Target, an RCK C-terminal domain-containing protein: MRNLAQILREMRSINEIMSITASTSVLLGDKNLAKVVVELHEKLKHVRDEAYRLLFGLRGIKKDVLITITDIVENISDMADSAEDMANLVIRGKELHPTLRSVLDEEERRAFLVQIKHGPLVGRSLMELNLETKAGVRVLAIKRGERWMISPAGKEKLRENDLLLCVGKEKGKDLLKKAIAGTVKI

Starting design, a 68-residue minibinder: MESFFAQFKKEQLKKFKKQFDRRFSNGNGDSPAAKKLKELLEQLEKTDNLSEFFRIAQEFISVFMELI

Here is the predicted structure of the unmutated complex.
């Protein structure tokens, strides 16, 4: 990653994903979502270090532009730090009042995790599946092995054991889980 | 969790306001970006919901990035 604008866009994307995930983790007391926030923060720190290395090598940049870039990086970093702190409270098992499923607003969009199992979705691309149109589900990131792929491209094909971080309504989540299991065709 | 959010909100709003004032101190305060940022700062001050605070803060950052 060589272009500062591309790096800043990636930082903002990771930060937005962390914010959505942390908010859901706190609401539901979901330790698995909270652990994802911590993992994404490590990726964000790496991208931030690359941003600073590029920024300190720039020449001929107006002071106002440099200050604005630094402010943006600081804002993203501060929000990510807070999102991780909240996630750590969830992980430590502090008594959060978990919402009973029957009282959740099923029309609200929330973060969730699904794992791809052996079955009909393996080998299909995100563009072919078109989950946003068919289920109202957006795939924010994919964990494959030990690495997170942020905002995966439409050509990306699903593999067995992929962990998908998604956002959507309860009905869309249920539909996607059934599709993974092969009990519903998408 | 409530006291943590209240402290985070207070500190983050202070930083956003300081950065806004610094960026627009020379009289650009009637630009579309400045007007939008002022509206977002007002929304952030009124918001006591974590998820909504994060969403509005992300929008503030996005507008600020357009100034680069």
């Amino acid at each position: 990653m060589r272009n500062l604008a591309q790096i800043l866009r990636e930082m903002r994307s990771i930060n937005e994903i962390m914010s959505i995930t942390a908010s859901t983790s706190v609401l539901l007391g979901d330790k698995n979502l909270a652990k994802v926030v911590v993992e994404l923060h490590e990726k964000l720190k790496h991208v931030r270090d690359e941003a600073y290395r590029l920024l300190f090598g720039l020449r001929g940049i107006k002071k106002d532009v440099l200050i604005t870039i630094t402010d943006i990086v600081e804002n993203i970093s501060d929000m990510a730090d807070s999102a991780e702190d909240m996630a750590n409270l969830v992980i430590r098992g502090k008594e959060l009042h978990p919402t009973l499923r029957s009282v959740l607003d099923e029309e609200e969009r929330r973060a969730f995790l699904v794992q791809i199992k052996h079955g009909p979705l393996v080998g299909r691309s995100l563009m072919e599946l078109n989950l946003e149109t068919k289920a109202g589900v957006r795939v924010l990131a994919i964990k494959r092995g030990e690495r997170w792929m942020i905002s995966p491209a439409g050509k990306e094909k699903l593999r067995e054991n992929d962990l998908l971080l998604c956002v959507g309504k309860e009905k869309g989540k249920d539909l996607l889980k059934k599709a993974i299991a092969g009990t519903v065709k998408i | 969790m409530e006291s943590f959010f209240a402290q985070f909100k207070k500190e983050q709003l202070k930083k956003f306001k300081k950065q806004f004032d610094r960026r627009f101190s020379n009289g650009n305060g009637d630009s579309p970006a400045a007007k939008k940022l002022k509206e977002l700062l007002e929304q952030l001050e009124k918001t006591d919901n974590l998820s909504e605070f994060f969403r509005i803060a992300q929008e503030f950052i996005s507008v600020f990035m357009e100034l680069i």

The site lay on the target's helices, where nonpolar side chains such as L8, I72, I76, M79 and M86 mingled with polar and charged ones such as R12, E16, D71, N75 and D78. The binder faced it mainly with its first and third helices. All structures here were computed, and every gain or loss in binding was a prediction that no experiment checked. Each round mutated the parent, the best design up to that point.

## Round 1: F60L and I61N

The binder's I61, in helix 3, packed against target R12, N75 and I76, while F60 made no steady contact. With F60L and I61N, the design was predicted to bind far worse and was dropped. N61 hydrogen-bonded to target N75, but the packing was gone. A polar amide probably made a poor substitute beside nonpolar I76, although F60L may have contributed.

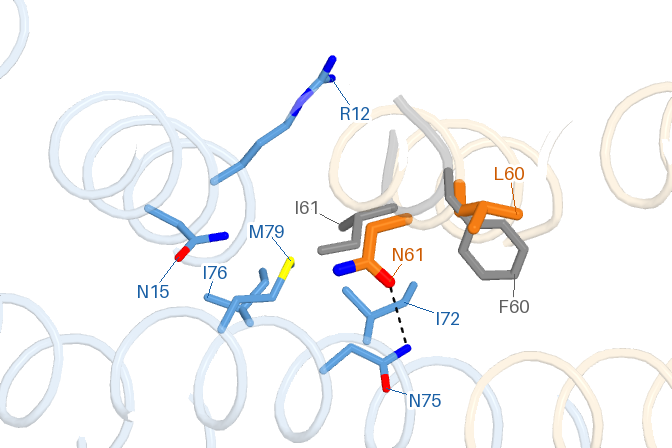
I61N and F60L near target R12, N75 and I76, with old side chains gray, new ones orange and target residues blue. In every panel, a dashed line is a polar contact in that particular model; the text follows the consensus of the predictions, so the two can differ.

## Round 2: F64E

F64E replaced a helix 3 ring that rested on target T68 and I72. The mutant was a better predicted binder and became the parent. E64 still packed on I72 and added a hydrogen bond to target N75, which apparently outweighed the cost of bringing a negative charge close to target D71.

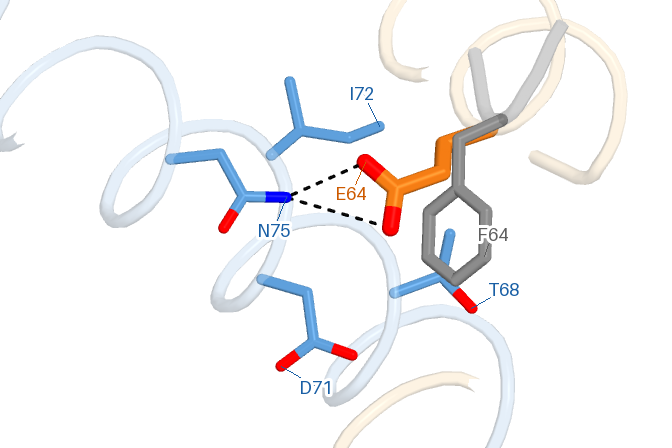
F64E with target T68, D71, I72 and N75.

## Round 3: M65F

Near the end of helix 3, M65 lay against target L8, R9, R12 and I72. M65F left predicted binding about the same, and the parent stayed. Phenylalanine reached the same residues, suggesting that this patch accepted a rigid ring as readily as a flexible chain.

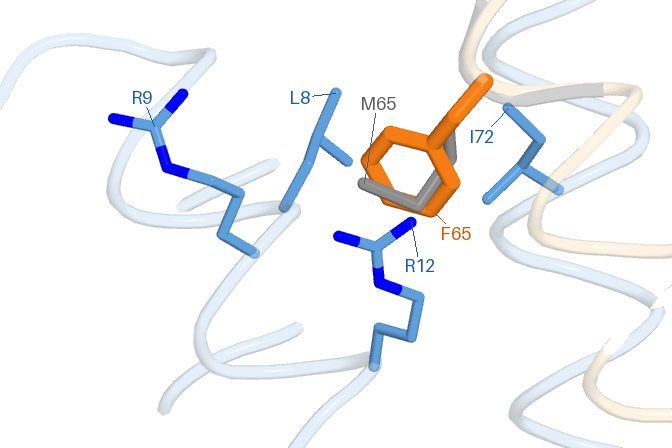
M65F with target L8, R9, R12 and I72.

## Round 4: Q58E

Q58, in helix 3, packed on target N15, E16 and M79 and hydrogen-bonded to S19. Q58E was predicted to bind worse and was not kept. The glutamate formed a salt bridge with target R12 but gave up the glutamine's contacts. Its negative charge may have been unwelcome beside target E16.

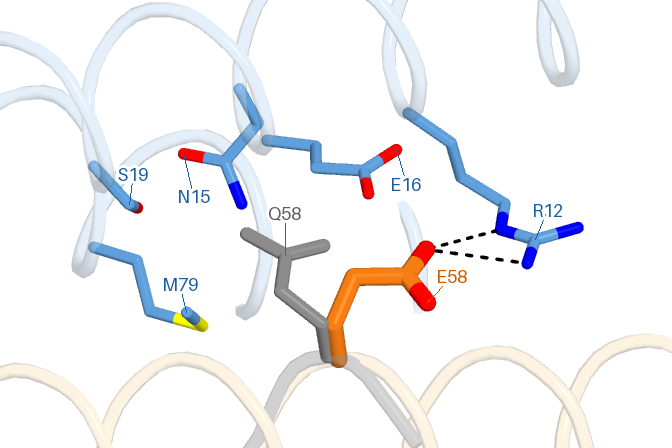
Q58E with target R12, N15, E16 and S19.

## Round 5: I61P

I61P replaced the isoleucine lying on target R12, N75 and I76. The result was a far poorer predicted binder, and it was discarded. Proline touched target I76 and M79, while the binder's F54, A57 and Q58 all lost their hold on M79. Lacking a backbone amide hydrogen, proline probably distorted the helix as well as fitting the site differently.

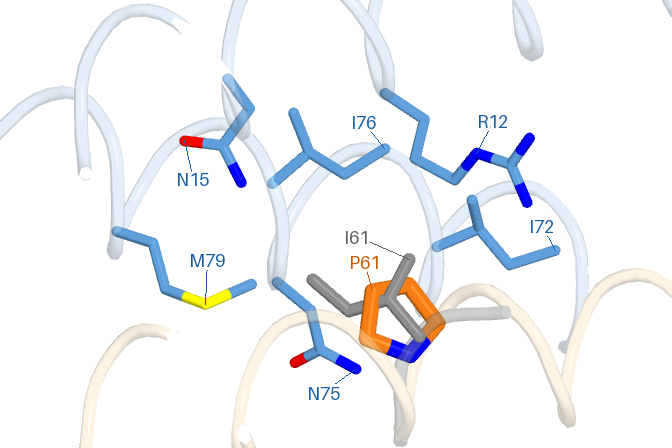
I61P with target R12, N75, I76 and M79.

## Round 6: E2K and S62N

E2, at the start of helix 1, only grazed target H97, and S62, in helix 3, hydrogen-bonded to target R12. Together, E2K and S62N made little difference to predicted binding, so the parent stood. K2 found no steady partner and N62 merely brushed R12, suggesting that the serine's hydrogen bond was worth little.

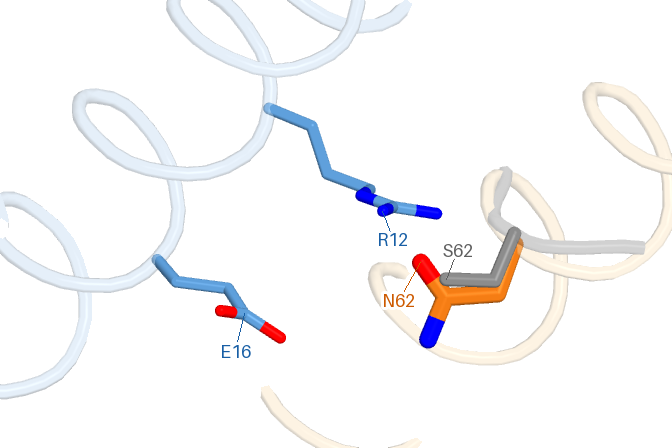
S62N with target R12 and E16.

## Round 7: R23P and I61L

R23P changed a helix 1 residue that skimmed target T68, and I61L changed the one packed on target R12, N75 and I76. This pair was predicted to bind far worse and was set aside. L61 kept R12 and I76 but lost N75, and P23 had no lasting contact. Leucine's different branching may have fitted badly, or proline may have disturbed helix 1; the two could not be separated.

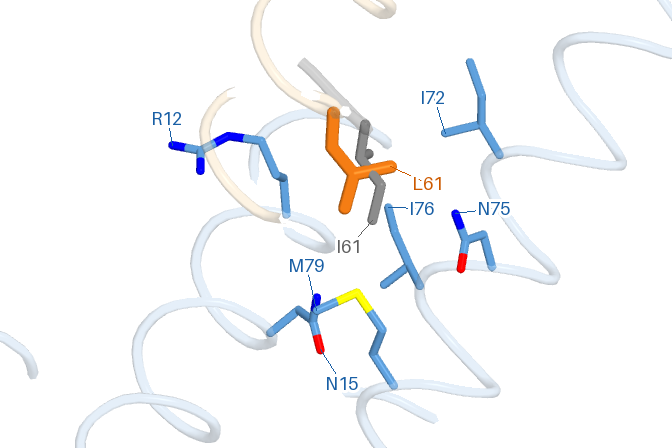
I61L with target R12, N75 and I76.

## Round 8: R22M and R23D

In helix 1, R22 formed a salt bridge with target D71, and R23 lay at the fringe of target T68. R22M with R23D gave a far poorer predicted binder, which was not retained. M22 hardly reached D71, D23 made no steady contact, and the binder's distant M1 lost target M86 and L89. Removing positive charge and adding an acid near an acidic surface may have shifted the whole helix.

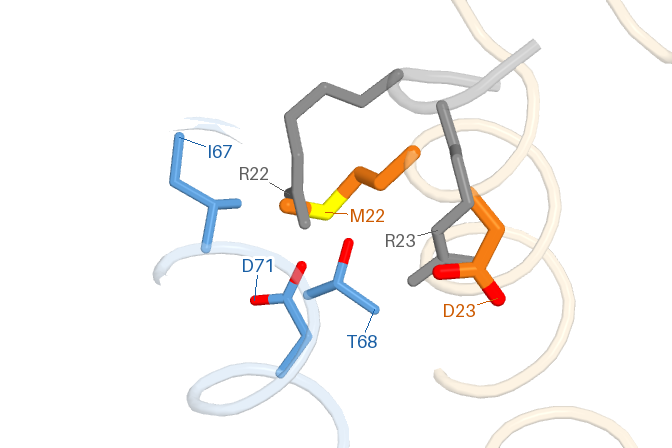
R22M and R23D with target I67, T68 and D71.

## Round 9: F8H and L67K

F8, in helix 1, covered target M79, S82 and M86, whereas L67, in helix 3, scarcely met target T68. The design carrying F8H and L67K was predicted to bind worse, leaving the parent in place. H8 hydrogen-bonded to S82 and packed on S82, D85 and M86, but lost M79; K67 had no steady partner. The more polar ring probably suited the methionines less well, though it was not tested alone.

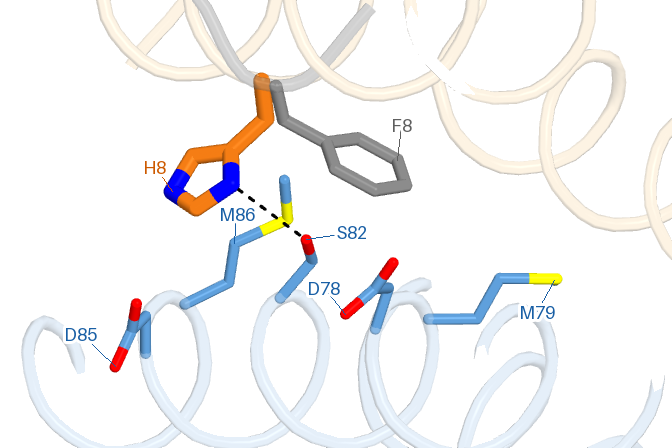
F8H with target M79, S82, D85 and M86.

## Round 10: K15I and Q19L

K15I and Q19L made part of helix 1 nonpolar. K15 had packed on target D78 and formed a salt bridge with it; Q19 had packed on target D71 and hydrogen-bonded to N75. The mutant was a far poorer predicted binder and was abandoned. I15 still touched D78, and L19 touched D71 and N75, but both polar bonds were lost. Covering these groups with hydrocarbon probably displaced water without offering them a new partner.

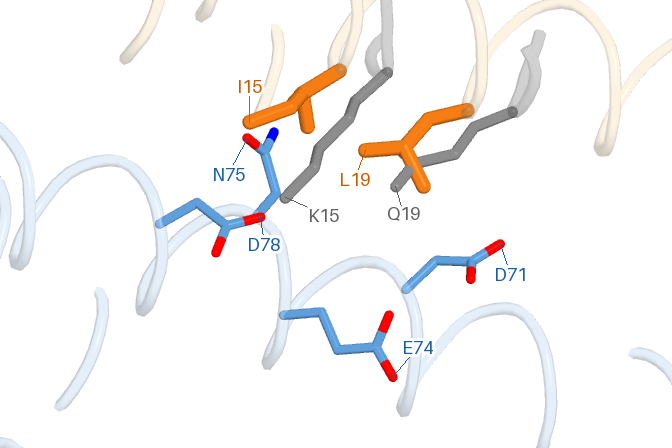
K15I and Q19L with target D71, N75 and D78.

## Round 11: I61E

I61E put an acid in place of the side chain packed on target R12, N75 and I76. It was predicted to bind far worse, and the isoleucine stayed. E61 touched only target I72 and formed no salt bridge with R12. As a lone mutation, it supported the inference that this position needed nonpolar packing and could not easily bury a charge.

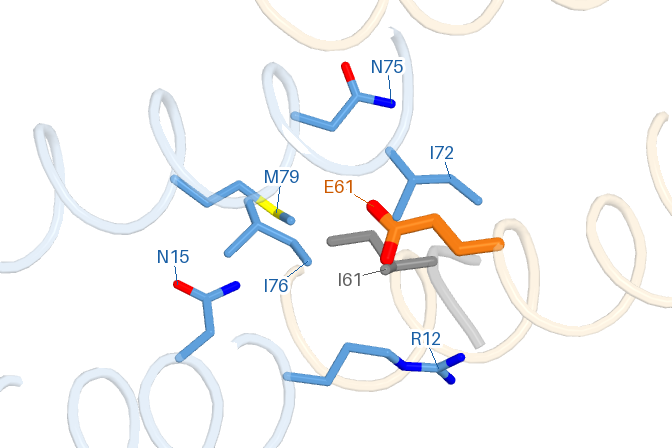
I61E with target R12, I72, N75 and I76.

## Round 12: Q58N and E64Q

Q58 packed on target N15, E16 and M79 and hydrogen-bonded to S19; E64 packed on target I72 and bonded to N75, close to D71. Combining Q58N and E64Q produced a better predicted binder, and both were carried forward. N58 hydrogen-bonded to N15 and S19 while still touching E16. Q64 preserved the I72 and N75 contacts without a like charge beside D71. Either the added bond or the relief of repulsion could have explained the gain.

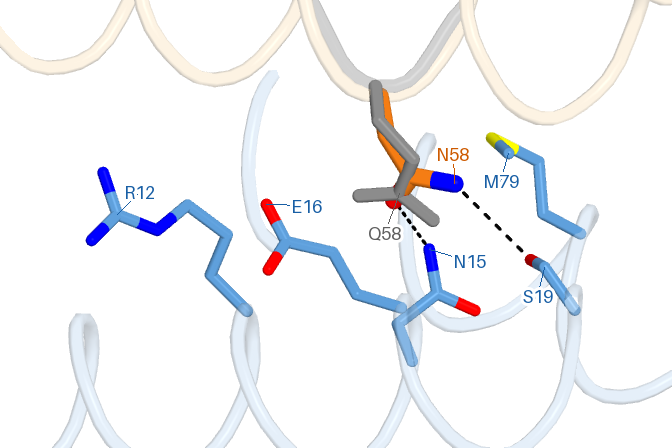
Q58N with target N15, E16, S19 and M79.

## Round 13: E2P and F54Y

E2 had no steady contact in the new parent, while F54, in helix 3, packed on target S19, M79, A83 and M86. With E2P and F54Y, predicted binding was essentially unchanged, and neither was adopted. P2 stayed clear of the target. Y54 packed on target S19 and S23 and hydrogen-bonded to S82, perhaps offsetting the nonpolar contacts it surrendered.

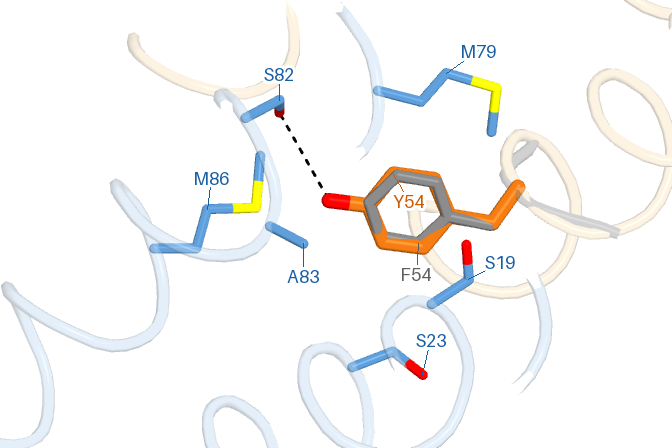
F54Y with target S19, S23, M79, S82 and M86.

## Round 14: L67V

L67V shortened a side chain that only brushed target T68. The mutant was predicted to bind about as well as the parent, which was retained. V67 made no steady contact, consistent with a position at the margin of the interface.

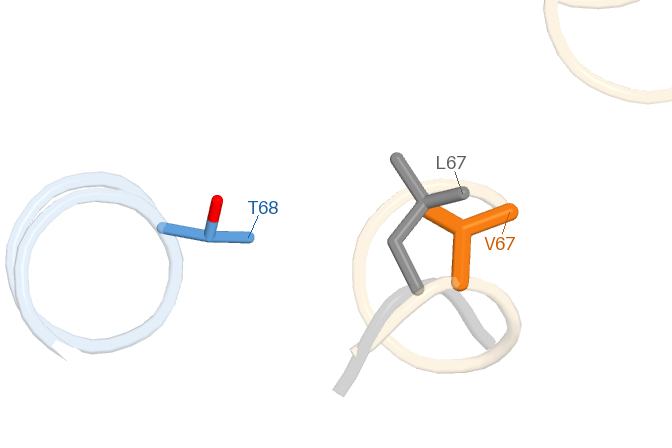
L67V with target T68.

## Round 15: R22N

R22N replaced the arginine paired with target D71. Predicted binding held roughly level, and the parent remained. N22 had no steady contact, so the salt bridge appeared dispensable, at least in this parent. The loss in round 8 might therefore have owed more to R23D, or to the combination, than to that bridge.

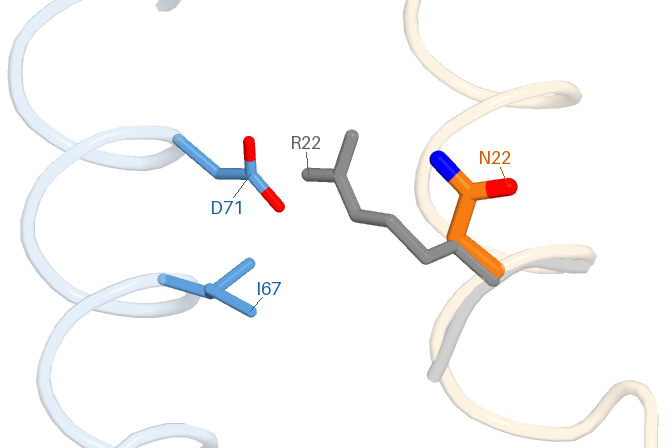
R22N with target I67 and D71.

## Round 16: M65H and L67M

M65 packed on target L8, R9, R12 and I72, and L67 grazed target T68. M65H with L67M was neither a better nor a poorer predicted binder, and was not taken up. H65 lost I72 but kept the other contacts and hydrogen-bonded to R12, possibly an even trade. M67 had no steady contact.

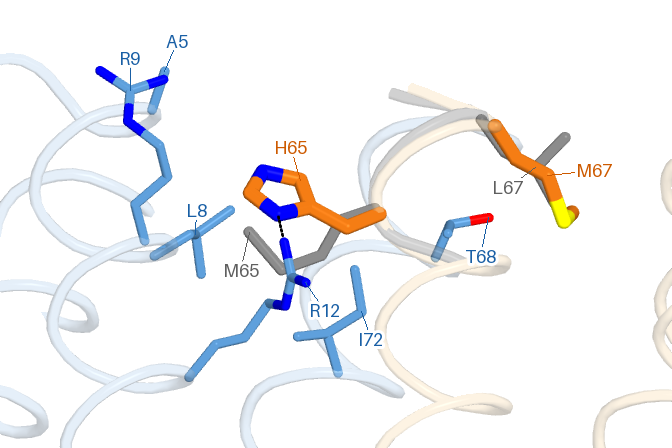
M65H and L67M with target L8, R9, R12, T68 and I72.

## Round 17: N58V

N58 hydrogen-bonded to target N15 and S19 and packed on E16. N58V was predicted to bind much like the parent, which stayed. Valine kept only the E16 contact. The hydrogen bonds thus seemed optional, pointing to charge as the likelier problem with Q58E and, tentatively, to E64Q as the source of the gain in round 12.

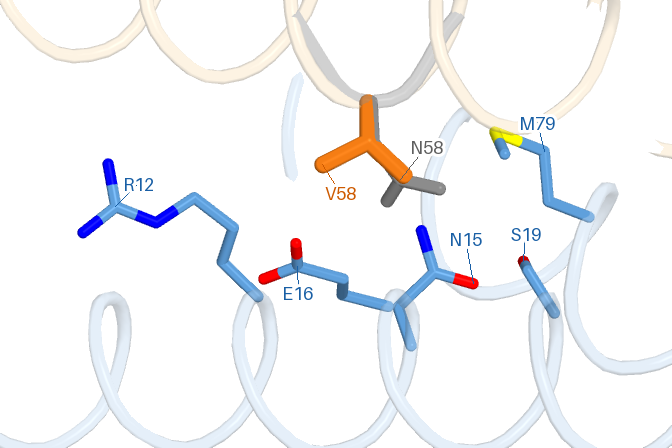
N58V with target N15, E16 and S19.

## Round 18: F5V and S62W

F5, in helix 1, had no steady contact, and S62 hydrogen-bonded to target R12. F5V and S62W brought no clear change in predicted binding and were not kept. V5 touched target M86, and W62 packed on R12. Position 62 apparently had room for a large ring.

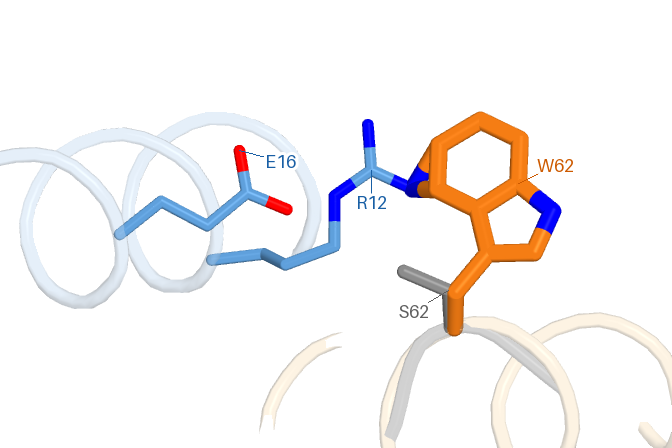
S62W with target R12 and E16.

## What the predictions favored

The best design came from round 12. It differed from the start by Q58N and F64Q, was predicted to bind better, and had a confidently modelled interface.

Final design: MESFFAQFKKEQLKKFKKQFDRRFSNGNGDSPAAKKLKELLEQLEKTDNLSEFFRIANEFISVQMELI

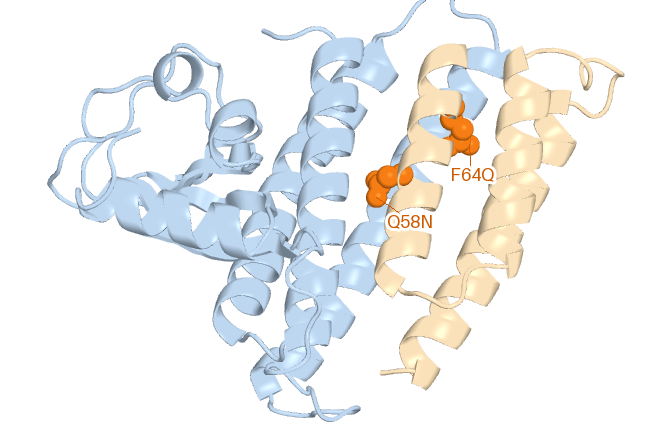
The final complex, with the target pale blue, the binder pale orange and side chains that differ from the start as orange spheres.

The predictions favored a nonpolar centre with well-matched polar groups around it. Isoleucine at binder position 61, against target N75 and I76, had the strongest support: every design that replaced it fared far worse, although the asparagine and leucine versions carried second mutations. Phenylalanine at binder position 8 appeared to suit target M79, and position 54 accepted phenylalanine or tyrosine.

Along the target's polar stretch of D71, E74, N75 and D78, the predictions favored the binder's K15 and Q19 as a pair, supplying salt bridges and a hydrogen bond. Position 64 did best with a side chain that could rest on target I72 and bond to N75, with neutral glutamine in the best design. Position 58 accepted uncharged residues, while 62, 65 and 67 tolerated varied replacements.

The changes to avoid were an acid at 58 or 61, proline within the contacting part of helix 3, and nonpolar residues at both 15 and 19. Replacing the binder's R23 with proline or aspartate was also suspect, though neither was tested alone.